Reading a nanobody interface on SrrA

SrrA is a bacterial transcriptional regulatory protein. The site considered here combines a strand residue, loop segments and neighbouring helices, offering both nonpolar surface and charged side chains.

Target sequence: MRRNHSPVSDVLKFRDLTIDPHEFRVLKGDEEVHLLPKEFRLLEFLVRHPNQVFSAEELLASVWESDTDALLDTVRGHVTRLRKKLDSEGMSSIIATVYGVGYKLGPDNA

Starting nanobody (114 residues): QVQLVESGGGLVQVGGSLRLSCVVSGSISDDTLYGWYRQAPGKRREMVADIWDDGSTRYAGSVKGRFTISRDNAKKTSYLQMNNVKPEDTGVYYCRLHSDRTYWGQGTQVTVSS

Predicted starting complex, target first:
């Protein structure tokens, strides 16, 4: 897997989502869903690290990096908006909460 | 309404330098990602560089080390400093703003001559 990301040509797939990091585009099935920049960055981060649990603090550091104005509630808000935009009826959320620990990418086939 | 206006394009000699600017007018959200894309005749538009609100950047391999993207949040402006330009850098350069929606500028022509 040790690829340089030049070009960043990896289109990512998770459930019915197709994620294009070059165009910052997400398709749910065949329909485009607009994500704000940090929503996209958070989704991409989780999809690139399946089966790993990240605390809100870890997500803040990884996705918001040097942004000293971002708060832990910012992470929760973005997770909520991602769920609202991308979850499907009858399936578990694309982002799972691990109570007392943080968040992880949901199961690929739920 | 949001508008993006590129400037700074033109004719530049091989090995020279050029600085492109993109000014955003209108109301935009705080969560912003500026980018520069380019399109040569007969080719697809390709990413050149992007810069997040926290200052992190990404570059296409063909321009890394020669081009620098920057932003001035107070002026709602992004810049592309193009150094040591090559003939393959010729094309129309578009600024892009990704925020509540995706916005594109009209494009500015850069022509690298020998």
């Amino acid at each position: 897997m040790r690829r340089n990301h030049s070009p960043v040509s990896d289109v990512l797939k998770f459930r019915d989502l197709t994620i294009d990091p070059h165009e910052f585009r997400v398709l749910k099935g065949d329909e485009e869903v607009h994500l704000l920049p940090k929503e996209f960055r958070l989704l991409e981060f989780l999809v690139r690290h399946p089966n790993q649990v990240f605390s809100a603090e870890e997500l803040l550091a990884s996705v918001w990096e040097s942004d000293t104005d971002a708060l832990l509630d910012t992470v929760r808000g973005h997770v909520t908006r991602l769920r609202k935009k991308l979850d499907s009826e009858g399936m578990s959320s694309i982002i799972a909460t691990v109570y007392g620990v943080g968040y992880k990418l949901g199961p690929d086939n739920a | 309404q949001v508008q993006l206006v590129e400037s700074g394009g033109g004719l530049v000699q091989v090995g020279g330098s050029l600085r492109l600017s993109c000014v955003v007018s209108g109301s935009i959200s705080d969560d912003t990602l500026y980018g520069w894309y380019r399109q040569a005749p007969g080719k697809r538009r390709e990413m050149v560089a992007d810069i997040w609100d926290d200052g992190s950047t990404r570059y296409a391999g063909s321009v890394k080390g020669r081009f620098t993207i920057s932003r001035d949040n107070a002026k709602k402006t992004s810049y592309l400093q193009m150094n040591n330009v090559k003939p393959e850098d010729t094309g129309v350069y578009y600024c892009r703003l990704h925020s509540d929606r995706t916005y594109w500028g009209q494009g500015t022509q850069v022509t690298v001559s020998s």

Numbering runs sequentially along each chain, not by an antibody scheme. All structures and outcomes here are computed, and none has been checked by experiment.

Initially, the binder's CDR1 meets target P37, K38 and F24, its CDR2 reaches from P21 to R41, and its CDR3 lies along H34 and L35. Each step mutates the binder and is compared with the baseline, the best design so far.

What does R58L do in CDR2?

Result: The modelled interaction gets much weaker. Binder R58 hydrogen-bonds to the backbone of target P21 and packs against F24. Leucine cannot donate that bond, which may matter, but the variant has no reliable pose to inspect. The baseline stays.

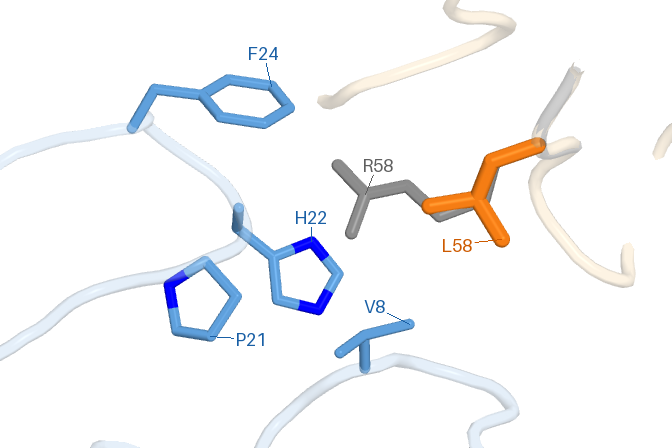
R58L overlaid on the earlier pose near target P21, H22 and F24, with the old side chain gray, the new one orange and target residues blue. Throughout, dashed lines are the polar contacts of just the one model drawn; the text goes by what most predictions agree on, which may be fewer bonds.

How does L33R in CDR1 fare?

Result: It is a far poorer predicted binder and is dropped. Binder L33 rests against target F24 and P37. A long, charged arginine plausibly suits this nonpolar patch badly, although the variant cannot be placed with confidence.

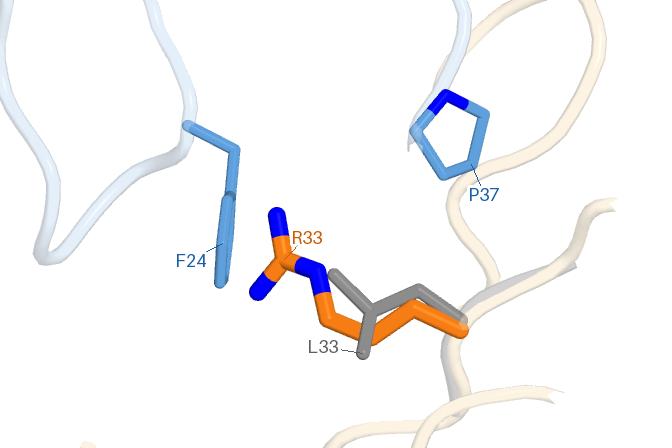
L33R overlaid on the earlier pose, beside target F24 and P37.

What follows from H98F+T102I in CDR3?

Result: The modelled interaction weakens sharply, so neither is kept. Binder H98 packs on target H34 and P37 and hydrogen-bonds to the L35 backbone, while T102 only grazes H34. Both replacements remove polar groups, but with no dependable pose, neither can be singled out.

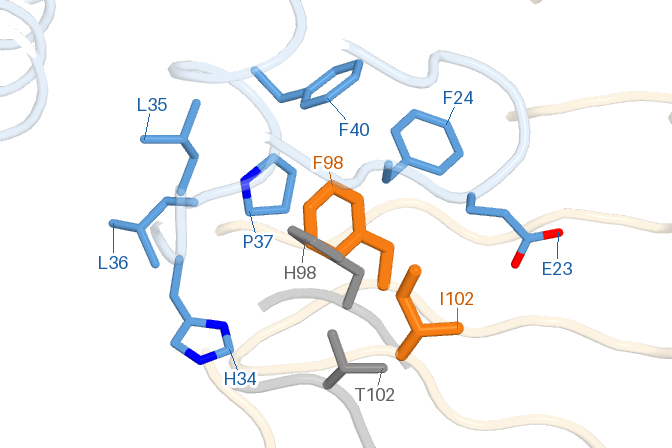
H98F+T102I near target F24, H34, L35 and P37.

What happens with D50M in CDR2?

Result: The modelled interaction gets much stronger, and this becomes the baseline. Binder D50 lies against target F24; methionine packs on both F24 and H22. Removing a charge from beside an aromatic ring probably lowers the cost of excluding water. The gain comes despite losing the salt bridge from binder D31 to target K38 and the bond from binder R58 to target P21.

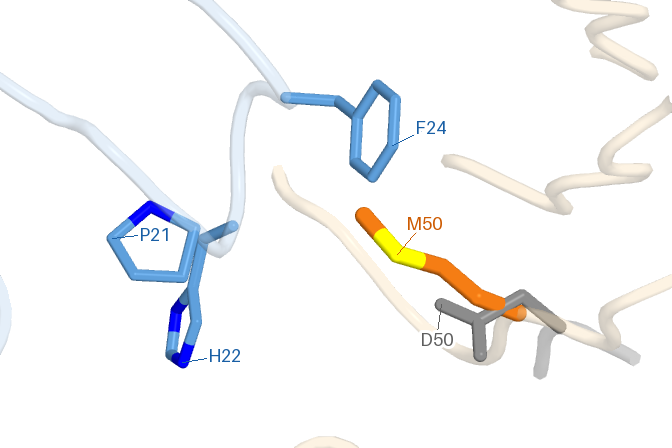
D50M beside target P21, H22 and F24.

How does CDR3 respond to R96F+S99Q?

Result: The variant is a much poorer predicted binder and is discarded. Binder R96 hydrogen-bonds to the backbone of target E23, and the backbone of S99 bonds to target H34. Phenylalanine cannot replace arginine's bond, but the pose is uncertain and the two effects cannot be separated.

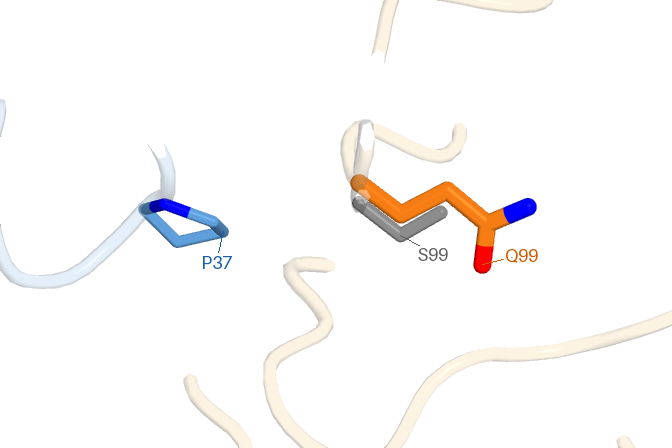
S99Q with target P37.

What about H98N+S99F in the same loop?

Result: A far weaker modelled interaction leaves the baseline in place. Binder H98 currently touches target F24, H34 and P37 and bonds to the L35 backbone. Asparagine offers less packing surface, while phenylalanine adds bulk where S99 meets target H34. Either might disturb the loop; no trustworthy pose emerges to settle it.

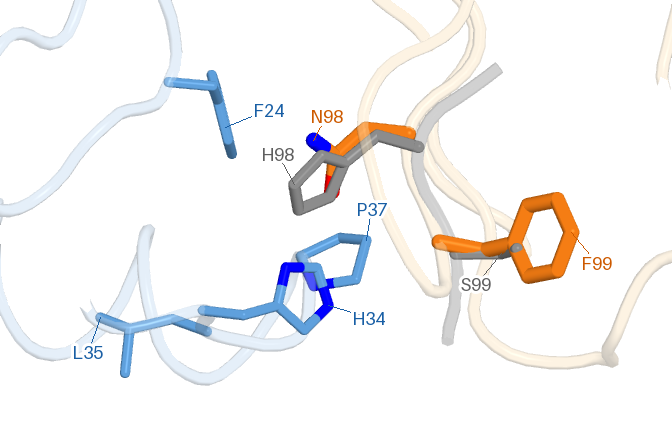
H98N+S99F near target F24, H34, L35 and P37.

Where does L33Q in CDR1 lead?

Result: It leads to a much poorer predicted binder, which is set aside. Glutamine still packs on target F24 and P37, and binder R96 gains contact with F24. Burying a polar amide against these nonpolar rings may be costly even though the contacts persist.

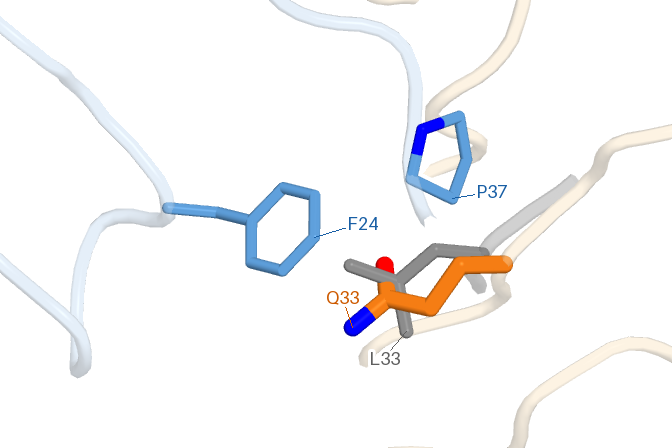
L33Q beside target F24 and P37.

And L33I at that position?

Result: The modelled interaction is again much weaker, so leucine stays. Isoleucine touches target F24 and P37 too, while binder D31 regains its salt bridge to target K38 and binder R96 packs on target E23. These contacts do not explain the loss. Since isoleucine is also hydrophobic but branches nearer the backbone, leucine's particular shape may matter.

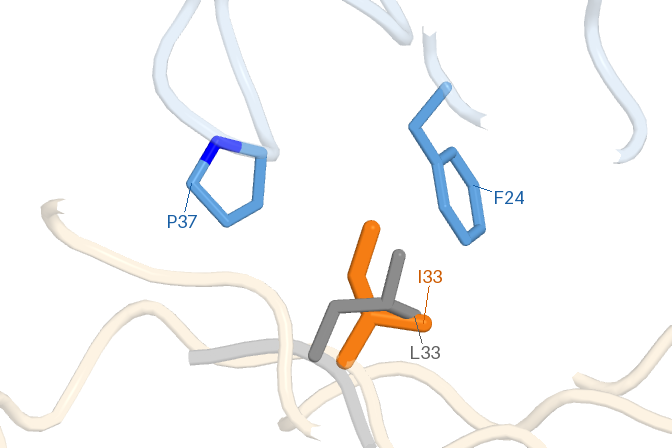
L33I beside target F24 and P37.

What does S99Y alone do in CDR3?

Result: It gives a poorer predicted binder and is not retained. Tyrosine preserves serine's backbone hydrogen bond to target H34, and its ring finds no new partner. The contacts offer no clear reason for the decline.

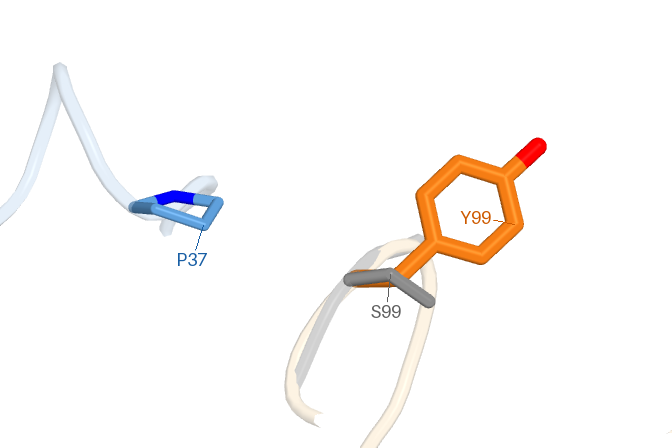
S99Y with target P37.

How does D54T+S99M, spanning CDR2 and CDR3, compare?

Result: The modelled interaction gets stronger, and both mutations join the baseline. Binder D54 forms a salt bridge with target R41; threonine instead packs against and hydrogen-bonds to target E65. A neutral hydroxyl plausibly suits that acidic neighbour better than a carboxylate does. M99 keeps the backbone bond to target H34, and binder D31 recovers its salt bridge with target K38. Neither mutation can be credited alone.

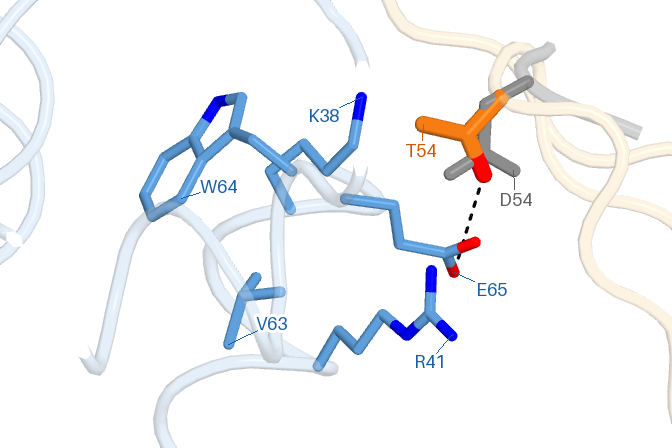
D54T near target K38, R41, W64 and E65.

What comes of R58E+T102Y, in CDR2 and CDR3?

Result: The pair makes a poorer predicted binder and is dropped. Binder R58 now forms a salt bridge with target E44, whereas glutamate finds no stable partner. Y102 goes beyond threonine's light touch on target H34, packing on R25 and H34 and bonding to the F24 backbone. Meanwhile, binder S56 loses its bond to target R41, and binder H98 loses its packing on H34. These losses may outweigh what tyrosine adds.

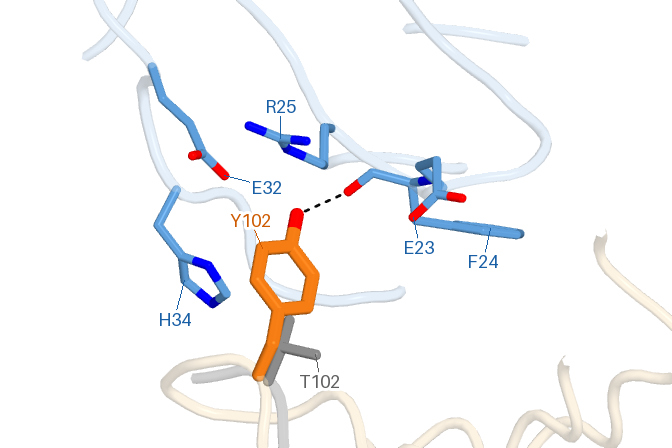
T102Y near target F24, R25 and H34.

What is the effect of S56N+R58D in CDR2?

Result: The modelled interaction becomes far weaker, and the baseline holds. Binder S56 hydrogen-bonds to target R41 and E65, while R58 pairs with target E44. Aspartate could turn that attraction into repulsion, and asparagine may not fit as serine does. Without a reliable pose, both remain conjectures.

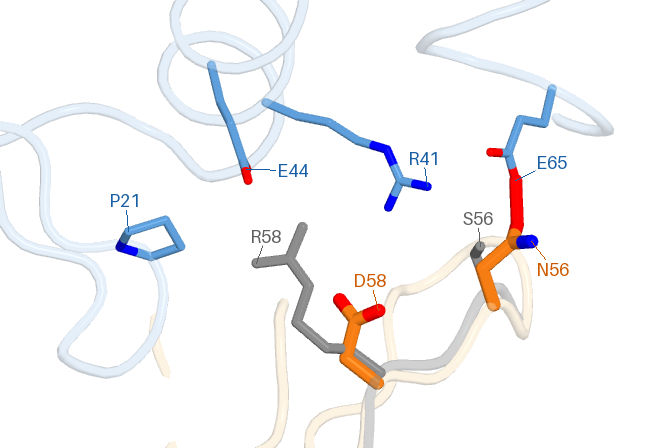
S56N+R58D near target P21, R41, E44 and E65.

What does M50N change in CDR2?

Result: It yields a better predicted binder and becomes the baseline. Asparagine keeps methionine's contact with target F24 but gives up H22. Binder R58 regains its bond to the target P21 backbone and packs on F24, and framework Y37 packs on target E23, though binder H98 leaves F24. Both neutral residues outperform the original aspartate, suggesting that charge is the liability here; the smaller asparagine may also let its neighbours settle closer.

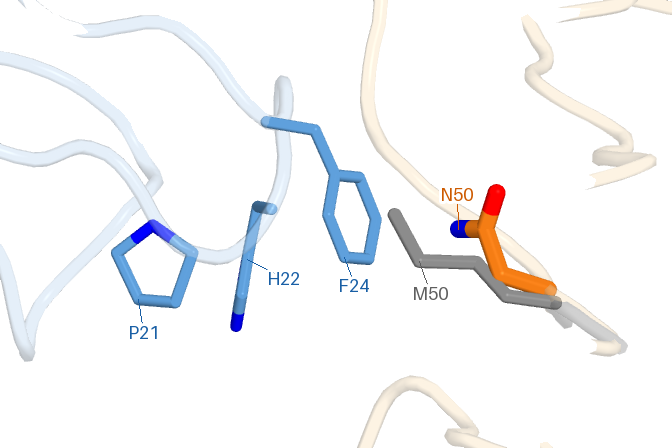
M50N beside target P21, H22 and F24.

How does R96T in CDR3 turn out?

Result: The modelled interaction gets weaker, so arginine remains. Threonine loses the hydrogen bond to the target E23 backbone and makes no lasting contact, probably because it is too short. Although binder H98 returns to target F24, binder N50 and R58 lose that ring and L33 loses target P37. R96 may therefore help position the surrounding interface.

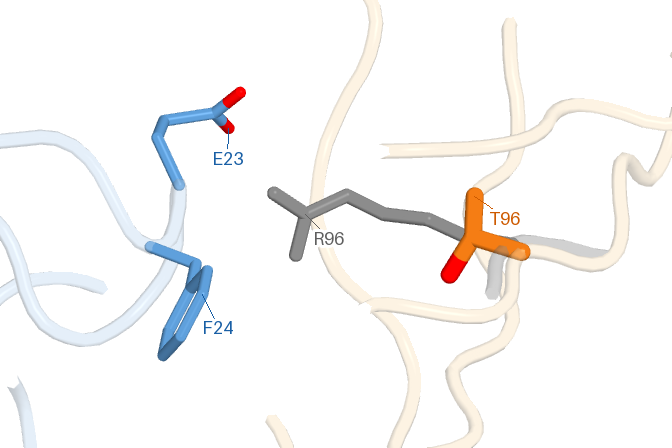
R96T near target E23 and F24.

What happens with H98L in CDR3?

Result: The modelled interaction is essentially unchanged, and the baseline keeps histidine. Leucine preserves packing on target H34 and P37 but cannot make the bond to the L35 backbone. Binder S56 also loses its bond to target R41. Packing thus seems to matter more at position 98 than the hydrogen bond does.

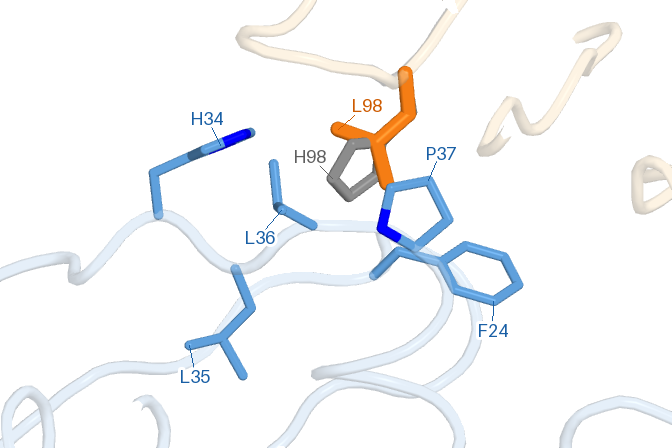
H98L near target H34, L35 and P37.

How does D31E+S56Y, in CDR1 and CDR2, perform?

Result: It is a far poorer predicted binder and is discarded. Binder E31 keeps aspartate's packing on target P37 and K38 and adds contacts with L36 and H78, but loses the K38 salt bridge. Y56 replaces serine's hydrogen bonds to target R41 and E65 with packing, and binder R58 ends up near the like-charged R41. The new contacts apparently do not make up for the lost polar pairings, though each mutation's share is unknown.

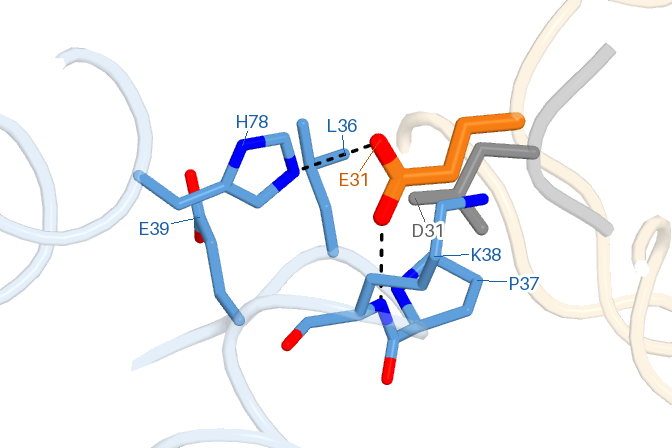
D31E near target L36, P37, K38 and H78.

What does D100G do to CDR3?

Result: It weakens the modelled interaction and is not kept. The backbone of binder D100 hydrogen-bonds to target H34, whereas glycine merely brushes target residues H34 through P37. Binder M99 and H98 also lose their hold on H34. Glycine's flexibility may loosen the loop, showing how a backbone contact can depend on the side chain.

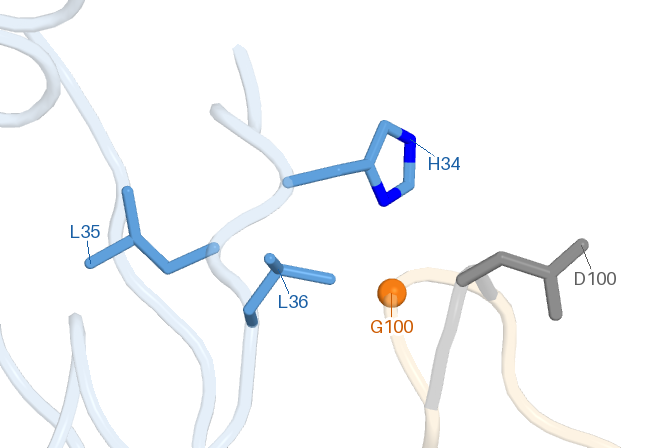
D100G near target H34, L35 and L36.

What is the outcome of S56D in CDR2?

Result: The variant is a poorer predicted binder, so serine stays. Aspartate trades serine's hydrogen bonds to target R41 and E65 for a salt bridge with R41, but brings negative charge close to E65. Binder T54 also loses its bond to E65. A neutral hydroxyl can serve both oppositely charged residues, which probably explains its advantage.

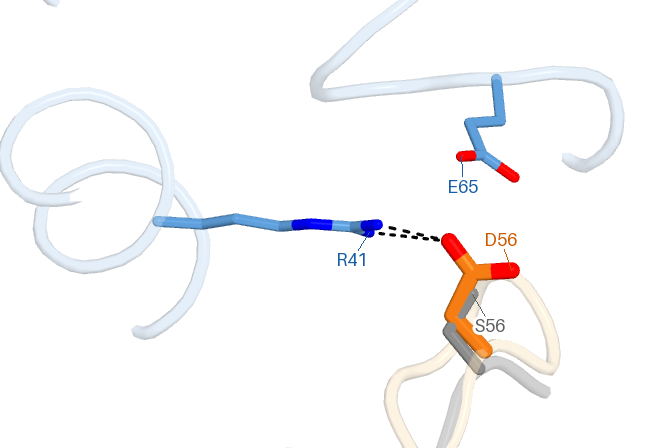
S56D beside target R41 and E65.

The best design overall carries D50N+D54T+S99M relative to the start. It is a far better predicted binder, with a confidently modelled interface.

Final sequence: QVQLVESGGGLVQVGGSLRLSCVVSGSISDDTLYGWYRQAPGKRREMVANIWDTGSTRYAGSVKGRFTISRDNAKKTSYLQMNNVKPEDTGVYYCRLHMDRTYWGQGTQVTVSS

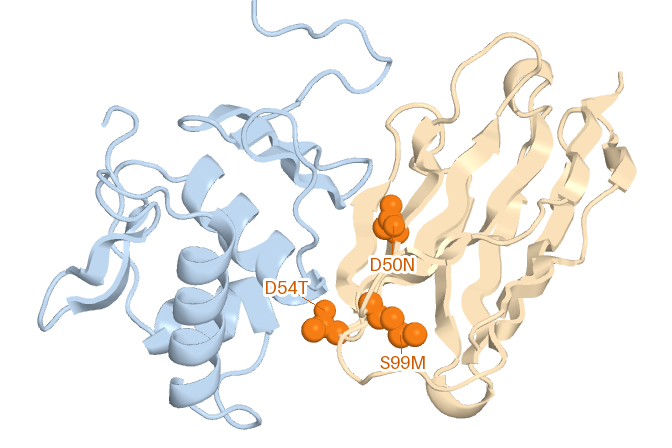
The final complex, with the target pale blue, the binder pale orange and the side chains that differ from the start as orange spheres.

Against SrrA, the predictions favor covering target F24 and P37 with leucine at binder position 33, and placing a neutral residue at 50, with asparagine the best tried. They favor arginine at binder 58, reaching target P21 and E44, and at 96, reaching the E23 backbone. Around target R41 and E65, the favored design uses small hydroxyl side chains at binder 54 and 56, although threonine's benefit is seen only together with M99. It also retains binder D31 and D53 opposite target K38. Along target H34, histidine or leucine supplies packing at binder 98, while M99 and D100 provide backbone bonds.

The predictions argue against charge, polarity or isoleucine's branching at binder 33, aspartate at 50 or 56, giving up either interface arginine in the CDRs, tyrosine at 99 and glycine at 100. They favor a new salt bridge or added packing only when it suits the neighbouring charges and preserves the contacts already in place.